The surface in question is a mostly helical face of a bacterial sigma factor domain, the DNA-directed RNA polymerase sigma-70 factor from Micromonosporaceae. Its centre is greasy and aromatic, and its rim carries charged side chains, mainly arginines. The binder is a minibinder of 87 residues that lays two helices across this face. Everything said here about effects rests on structures predicted by computer and judged at the modelled interface; nothing has been measured in a laboratory.

Target sequence: MPDDELRDFVRVRYLDLLRMAYLLTGSWPGAEDLVQSVLVKVMGRWSRIDDPMAYLRRAMVNQQSSVWHRLRAEVLTARLPERPVAGDVSEEAAQRDELMRALATLPPRTRAVVVLRYWEDLSEAETAQILGCSVGAVKSQGSRGLAQLRTALRPRKTFVGGPSDGR
Starting binder sequence: MEEIKKEVKEKIERVEEEMKEHKKRLKKAKKELKKGGGNSDEAIITIAFVEKILGIDKKFLKKLKKFLAILKKIEKKKKKKKKKKKK

Modelled complex:
């Protein structure tokens, strides 16, 4: 039965979807909403989908990009509020959110490329197929995203006076 | 109830196993960072992602264990009510 297959798939892969969704959205409630939304989309199409994880990864990226365009202020606020929704103190938030703040500075496609390449551990070719773009585009966006994240995640230089490589 | 408890126990076990895999991935990335060279930027990013996800996994595991404890408590109350009604 197709319903049993979908149910078994969700049981096995749900947490994987949540982890990726968290890196795309920056919050646990946003991640849960994103996963639920794309699972609803797959329910009507299950029998037509050859690779459910690839489909769901693509759906999450597209959905989050659409959310970004429609609710830009809310998405930006969720990444940069003076206080995130759940339980942060300001100094812990700055430390804990350094990765999330850096990810929030990336265009949605660049963020997706970095998450697929370096969290999901997918090849450039696999990433290109999921995103529906060229391998060259994946290489370019991946390189740009990696450089921006590296700058943001490097320890700050405070005394030595070496040149800043940007952030 | 027994089916729900079994599913929750299985999910706990899966999260714990996946956390072990993430810890191995973290260890590997930290080794790569110490080596230096061209892979250092990728290692830095990998470490950041994995550390963040391990924190989330720990919170999720706590929620699952709390839910399992609630299910056991509900089951215990049902058994006490059944004993009272038999009298």
């Amino acid at each position: 039965m197709p319903d049993d297959e979908l149910r078994d798939f969700v049981r096995v892969r749900y947490l994987d979807l949540l982890r990726m969704a968290y890196l795309l959205t920056g919050s646990w409630p946003g991640a849960e909403d994103l996963v639920q939304s794309v699972l609803v989309k797959v329910m009507g199409r299950w029998s037509r989908i050859d690779d459910p994880m690839a489909y769901l990864r693509r759906a999450m990226v597209n959905q989050q990009s659409s959310v970004w365009h429609r609710l830009r202020a809310e998405v930006l606020t969720a990444r940069l509020p003076e206080r995130p929704v759940a339980g942060d103190v300001s100094e812990e938030a700055a430390q804990r959110d350094e990765l999330m703040r850096a990810l929030a500075t990336l265009p949605p496609r660049t963020r997706a490329v970095v998450v697929l390449r370096y969290w999901e551990d997918l090849s450039e070719a696999e990433t290109a197929q999921i995103l529906g773009c060229s391998v060259g585009a994946v290489k370019s966006q991946g390189s740009r995203g990696l450089a921006q994240l590296r700058t943001a995640l490097r320890p700050r230089k405070t005394f030595v006076g070496g040149p800043s490589d940007g952030r | 109830m027994e089916e729900i408890k079994k599913e929750v126990k299985e999910k706990i076990e899966r999260v714990e196993e996946e956390m072990k895999e993430h810890k191995k991935r973290l260890k590997k990335a930290k080794k790569e960072l110490k080596k230096g060279g061209g892979n250092s930027d990728e290692a830095i990013i990998t470490i950041a992602f994995v550390e963040k996800i391990l924190g989330i996994d720990k919170k999720f595991l706590k929620k699952l264990k709390k839910f399992l404890a609630i299910l056991k408590k509900i089951e215990k109350k049902k058994k006490k009510k059944k004993k009272k009604k038999k009298k």

The target's hydrophobic centre includes Leu23, Leu99, Leu103, Val114, Val115, Tyr118 and Trp119. In the starting model, binder Phe49 on helix 2 fills it. To one side, binder Ile44 and Ile45 meet target Leu146, Leu149 and Leu153. Helix 1 of the binder brings polar residues: Glu18 pairs with target Arg19, while His22 and Arg25 lie against target Trp119. Each trial changes the incumbent, the best design so far, and is compared with it.

## Trial 1: F60Y

This substitution adds a hydroxyl to binder Phe60, on helix 2. It ranks level with the incumbent, so the starting design stays. Phe60 packs against target Leu15, and Tyr60 does the same. The likely reason for the tie is that the aromatic ring, which both residues share, supplies the contact.

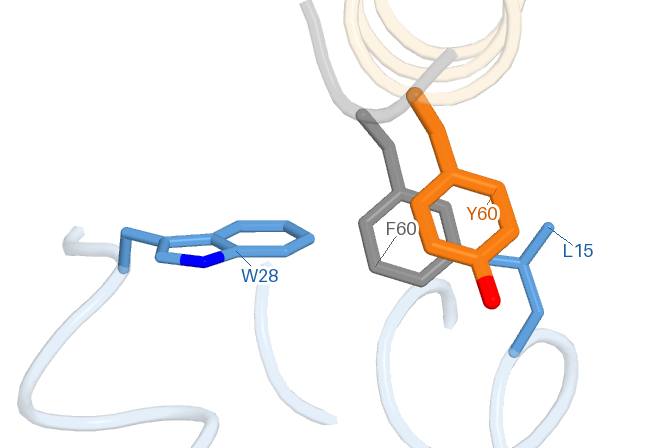
Close-up of F60Y beside target Leu15 and Trp28, with the old side chain in gray, the new one in orange and the target's residues in blue. Here and below, any dashes link polar atoms that lie close in one sampled model; some don't hold up in repeat predictions, and the text doesn't count them.

## Trial 2: I45V

Binder position 45, on helix 2, goes from isoleucine to the slightly smaller valine. The variant comes out ahead in the prediction and becomes the incumbent. Both side chains pack on target Leu146 and Leu149, so the greasy contact survives the trim. Nearby, binder Ala48 gains a contact with target Leu153. Perhaps the smaller side chain lets the helix settle a little closer, though the contacts only hint at this.

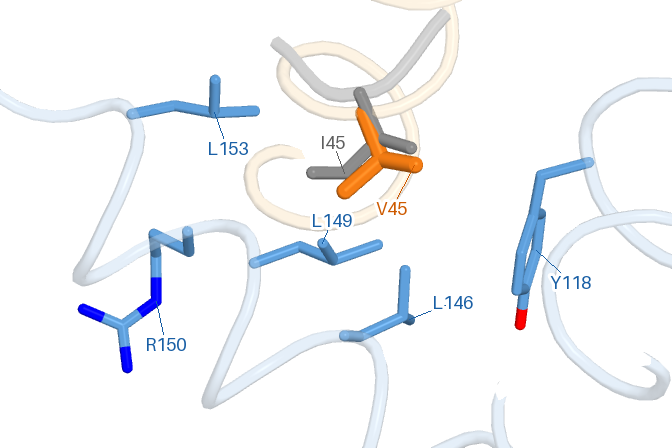
Close-up of I45V with target Tyr118, Leu146, Leu149, Arg150 and Leu153.

## Trial 3: D41E, E42L, K52R, I56F

Four substitutions on helix 2 arrive together, and the variant ranks far lower than the incumbent, which stays. Before the change, Asp41 forms a salt bridge with target Arg150, Glu42 packs on Tyr118, and Ile56 sits against Tyr22 and Trp28. Lys52 lies along Tyr22, Leu99 and Met100 and pairs with Asp97. The variant's placement on the target is too uncertain for its new contacts to be read. The loss therefore belongs to the set, and no single member can be blamed.

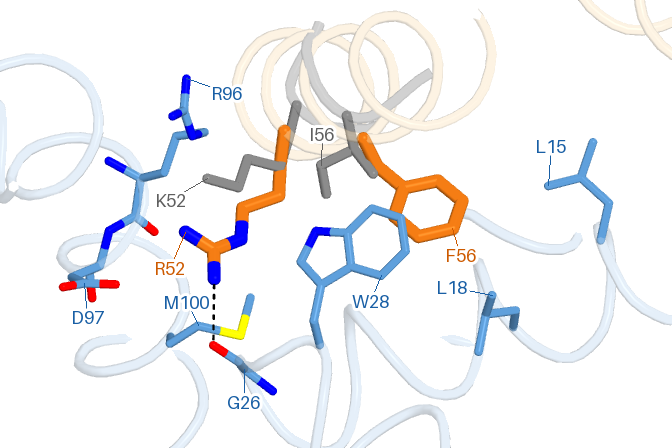
Close-up of K52R and I56F with target residues including Trp28, Arg96, Asp97 and Met100.

## Trial 4: N39D, K52A, G55F, K63V

This is another set of four on helix 2. It outperforms the incumbent in silico and replaces it. Positions 39 and 63 have no steady target contact before or after. Ala52 keeps only a light touch on target Tyr22, Arg96, Leu99 and Met100, and the salt bridge from Lys52 to Asp97 is gone. Phe55, where glycine had no side chain to offer, now packs on target Arg96. An aromatic ring lying against an arginine is a plausible source of gain, but the four were not separated. Helix 1 shifts its contacts too: Lys11 hydrogen-bonds to the backbone of target Arg11, and Val15 reaches target Leu15.

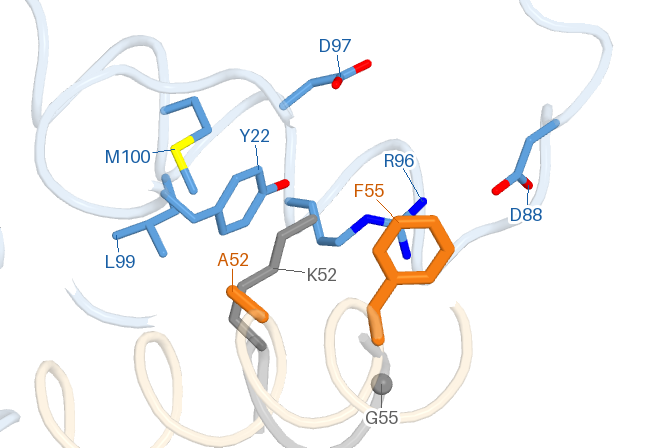
Close-up of K52A and G55F with target residues including Tyr22, Arg96, Asp97, Leu99 and Met100.

## Trial 5: D41G

Asp41, near the start of helix 2, loses its whole side chain. The variant is predicted to bind about as well as the incumbent, which stays. Asp41 packs on target Leu146 and Arg150 and forms a salt bridge with Arg150; Gly41 only grazes the two. The inference is that this charge pair, at the edge of the interface, adds little to the predicted binding.

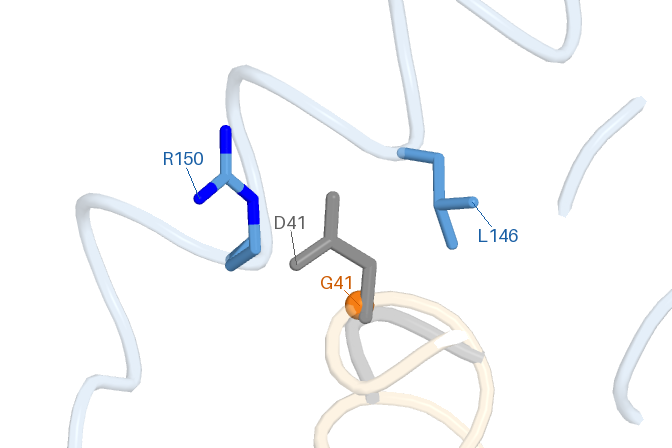
Close-up of D41G with target Leu146 and Arg150.

## Trial 6: F49L

The central phenylalanine of helix 2 becomes leucine. The result is a near tie, and the incumbent stays. Phe49 touches Leu23, Leu99, Leu103, Val114, Val115, Tyr118 and Trp119 of the target, whereas Leu49 keeps only Leu23, Leu99 and Tyr118. The hydrogen bond from binder Lys11 to target Arg11 also disappears. So many lost contacts would suggest a penalty, and the contacts don't explain why none appears. Leucine is at least still hydrophobic, which may be what the pocket needs most.

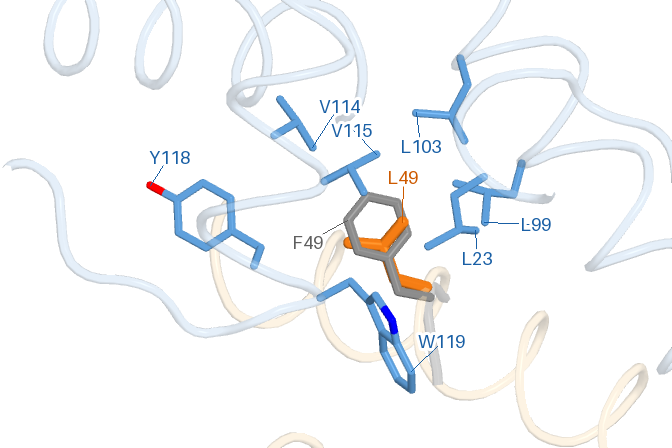
Close-up of F49L with target Leu23, Leu99, Leu103, Val114, Val115, Tyr118 and Trp119.

## Trial 7: H22E, R25W, V50P, F55I

Two substitutions fall on helix 1 and two on helix 2. Together they are predicted to weaken binding severely, and the incumbent stays. His22 had packed on target Arg19 and Trp119; Glu22 has no steady contact. Arg25 had packed on Trp119, hydrogen-bonded to the backbone of Tyr118 and Trp119, and paired with Asp121; Trp25 replaces none of this. Pro50 still meets Trp119, and Ile55 moves from Arg96 to Asp97. Proline fits poorly inside a helix, which may contribute, but the set does not show how the harm is shared.

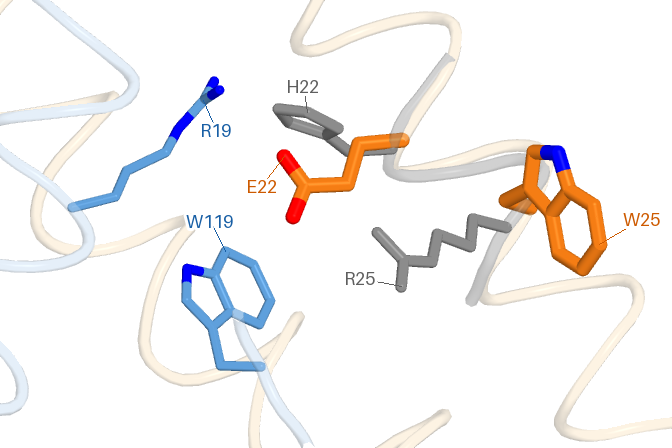
Close-up of R25W and H22E with target Arg19 and Trp119, the old binder laid onto the new pose.

## Trial 8: A52Y

The small alanine at binder position 52 becomes a large tyrosine. The variant ranks far below the incumbent, which stays. On paper the contacts improve: Ala52 grazes its neighbours, while Tyr52 packs firmly on target Leu23, Arg96, Leu99 and Met100. Binder Lys11, however, loses its hydrogen bond to target Arg11. A bulky ring may be hard to fit here, where slim lysine and small alanine were both accommodated. More contact is not always better.

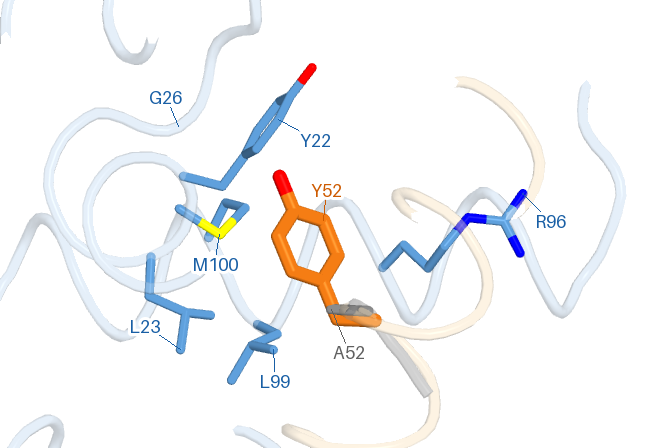
Close-up of A52Y with target residues including Tyr22, Leu23, Arg96, Leu99 and Met100.

## Trial 9: H22N

On helix 1, His22 becomes asparagine, which is smaller and has no ring. It underperforms the incumbent in silico, and the incumbent stays. His22's packing on target Arg19 and Trp119 vanishes. The damage spreads to binder Arg25, which loses its packing on Trp119 and its hydrogen bond to that residue's backbone, and Phe49 lets go of Tyr118. Histidine's aromatic ring probably suits Trp119 better than a short amide does.

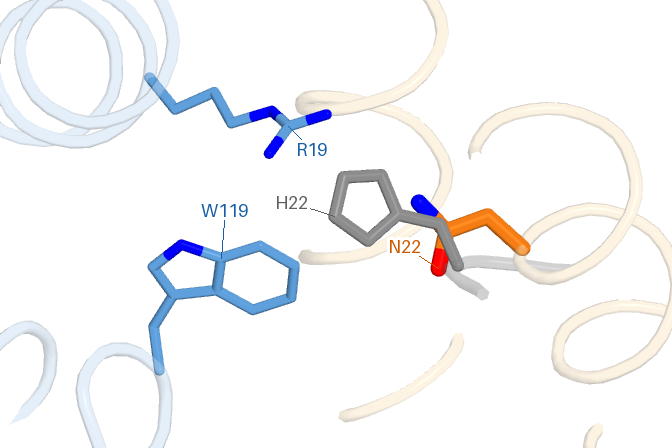
Close-up of H22N with target Arg19 and Trp119.

## Trial 10: K11Y

Lys11 of the binder, on helix 1, becomes tyrosine. The substitution is predicted to strengthen binding, and the variant is the new incumbent. Lys11 had hydrogen-bonded to the backbone of target Arg11. Tyr11 gives that up for light touches on target Arg11, Tyr14 and Leu15, while binder Arg14 picks up a hydrogen bond to the same backbone. Removing a positive charge from beside an arginine is a reasonable explanation.

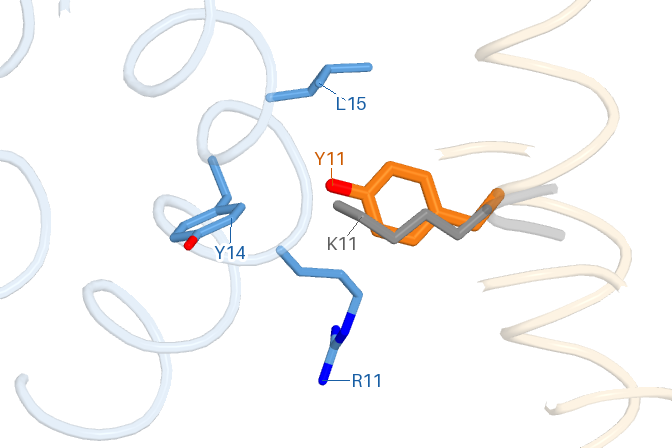
Close-up of K11Y with target Arg11, Tyr14 and Leu15.

## Trial 11: E18L

Here a charged residue on helix 1 turns greasy. The variant falls far behind in the prediction, and the incumbent stays. Glu18 forms a salt bridge with target Arg19, despite the like charge of Asp16 close by. Leu18 packs on Leu15 and Arg19 but cannot pair with the arginine's charge, and that loss probably outweighs the new packing. Binder Arg14 also drops its hydrogen bond to target Arg11, and Lys59 leaves Trp28.

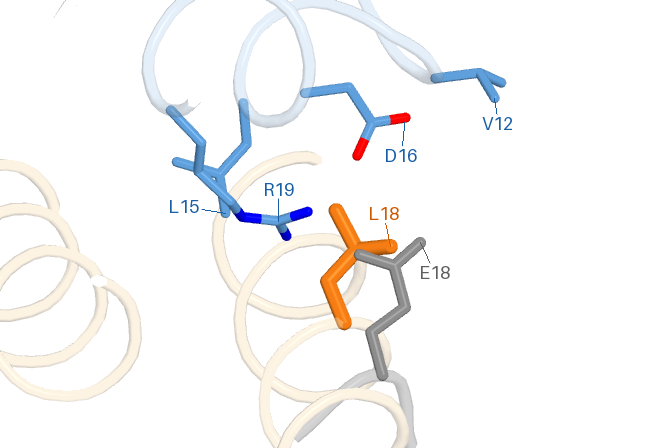
Close-up of E18L with target Val12, Leu15, Asp16 and Arg19.

## Trial 12: R25Y, E42A, A48D, E51G

One substitution on helix 1 joins three on helix 2. The variant ranks far lower, and the incumbent stays. Arg25 had held Tyr118, Trp119 and Asp121 of the target, Glu42 had packed on Tyr118, Ala48 on Leu99, and Glu51 had merely brushed Gln95. The new placement is too unsure to read contacts from. A charged Asp48 facing greasy Leu99 looks unfavourable, but it cannot be singled out.

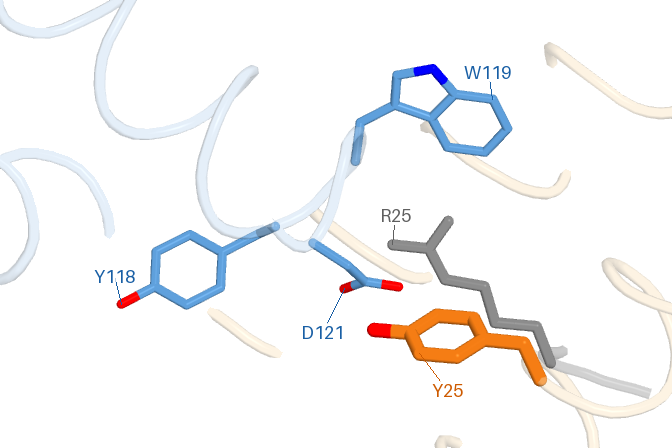
Close-up of R25Y with target Tyr118, Trp119 and Asp121, the variant laid onto the earlier design's pose.

## Trial 13: G36A

This substitution adds a methyl group in the loop joining the helices. The variant ranks on a par with the incumbent, which stays. Neither residue has a steady target contact, which fits the small effect. Binder Arg14 does lose a hydrogen bond to the backbone of target Val12, with no visible cost.

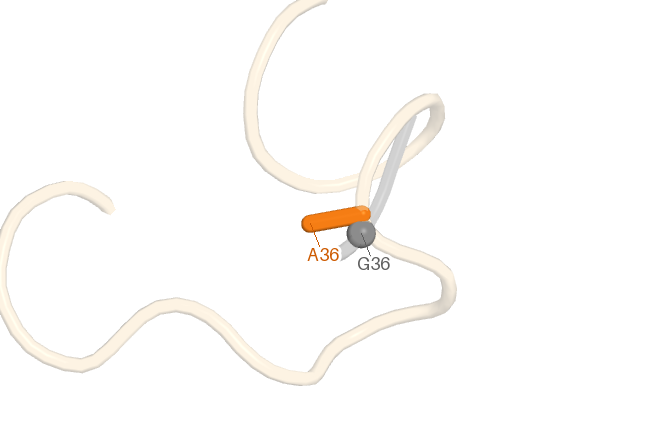
Close-up of G36A, with no target residue close enough to be drawn.

## Trial 14: F67Y

Phe67, far along helix 2, gains a hydroxyl. The prediction barely distinguishes the variant from the incumbent, which stays. Neither side chain has a steady contact with the target, so little change is expected.

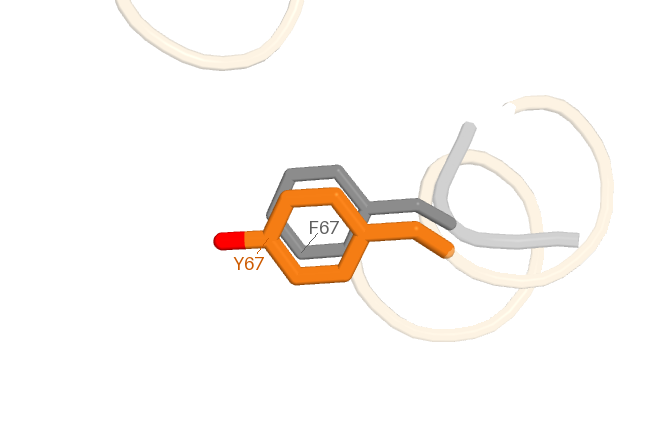
Close-up of F67Y, with no target residue close enough to be drawn.

## Trial 15: R14L, H22N, F49L, F55R

Two substitutions on each helix combine here, and the variant is predicted to bind far more weakly; the incumbent stays. Arg14 packs on target Val12 and hydrogen-bonds to the backbone of Arg11 and Val12, whereas Leu14, with no polar group on its side chain, only brushes Val12. Asn22 keeps Trp119 but not Arg19. Leu49 loses Leu103, Val114 and Val115, and Arg55 trades packing on Arg96 for a faint touch on Asp97. Binder Arg25 also loses its salt bridge with Asp121. In earlier incumbents, H22N alone ranked lower and F49L alone made little difference; the shares of R14L and F55R remain unknown.

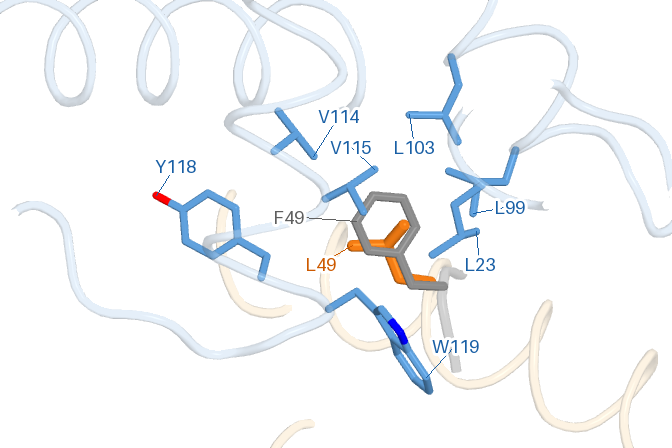
Close-up of F49L with target Leu23, Leu99, Leu103, Val114, Val115, Tyr118 and Trp119.

## Trial 16: V8T

Near the start of helix 1, valine becomes the similarly sized but more polar threonine. It ranks about equal to the incumbent, which stays. Position 8 has no steady target contact either way. Binder Tyr11 gains a hydrogen bond to the backbone of target Leu15, yet the ranking does not move.

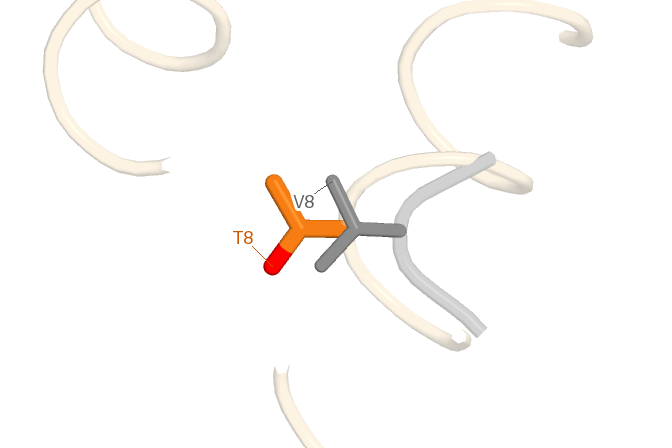
Close-up of V8T, with no target residue close enough to be drawn.

## The design that stands

The overall best is the variant from trial 10. It carries I45V, N39D, K52A, G55F, K63V and K11Y, and it ranks far higher than the starting design in the prediction.

Final binder sequence: MEEIKKEVKEYIERVEEEMKEHKKRLKKAKKELKKGGGDSDEAIVTIAFVEAILFIDKKFLKVLKKFLAILKKIEKKKKKKKKKKKK

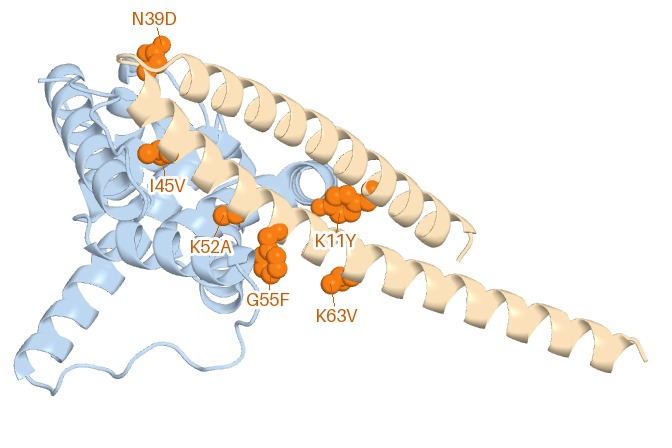
The whole final complex, with the target in pale blue, the binder in pale orange and the side chains that differ from the start as orange spheres.

## What this target wants from a binder

The predictions favor a greasy helix 2 over the target's hydrophobic centre. Position 49 needs a hydrophobic side chain; phenylalanine touches more, but leucine alone ranks level. Valine at 45 suits Leu146 and Leu149, and either phenylalanine or tyrosine serves at 60. Position 52 is best kept slim, since tyrosine there is heavily penalised. Phenylalanine at 55 reaches Arg96, though its benefit was seen only alongside other changes.

Helix 1 should bring matched polarity. Glutamate at 18 answers target Arg19, and leucine is a poor substitute. Histidine at 22 is favored over asparagine beside Trp119. Tyrosine at 11 is preferred to lysine near target Arg11. Arginines at 14 and 25 make several polar contacts and are worth keeping, but they were replaced only in sets, so their individual worth is unproven.

Position 41 tolerates the loss of its salt bridge, and the single changes tried at 8, 36 and 67, away from the target, hardly matter. What to avoid is bulk at 52, the loss of charge at 18, and the assumption that more contacts mean a better predicted binder.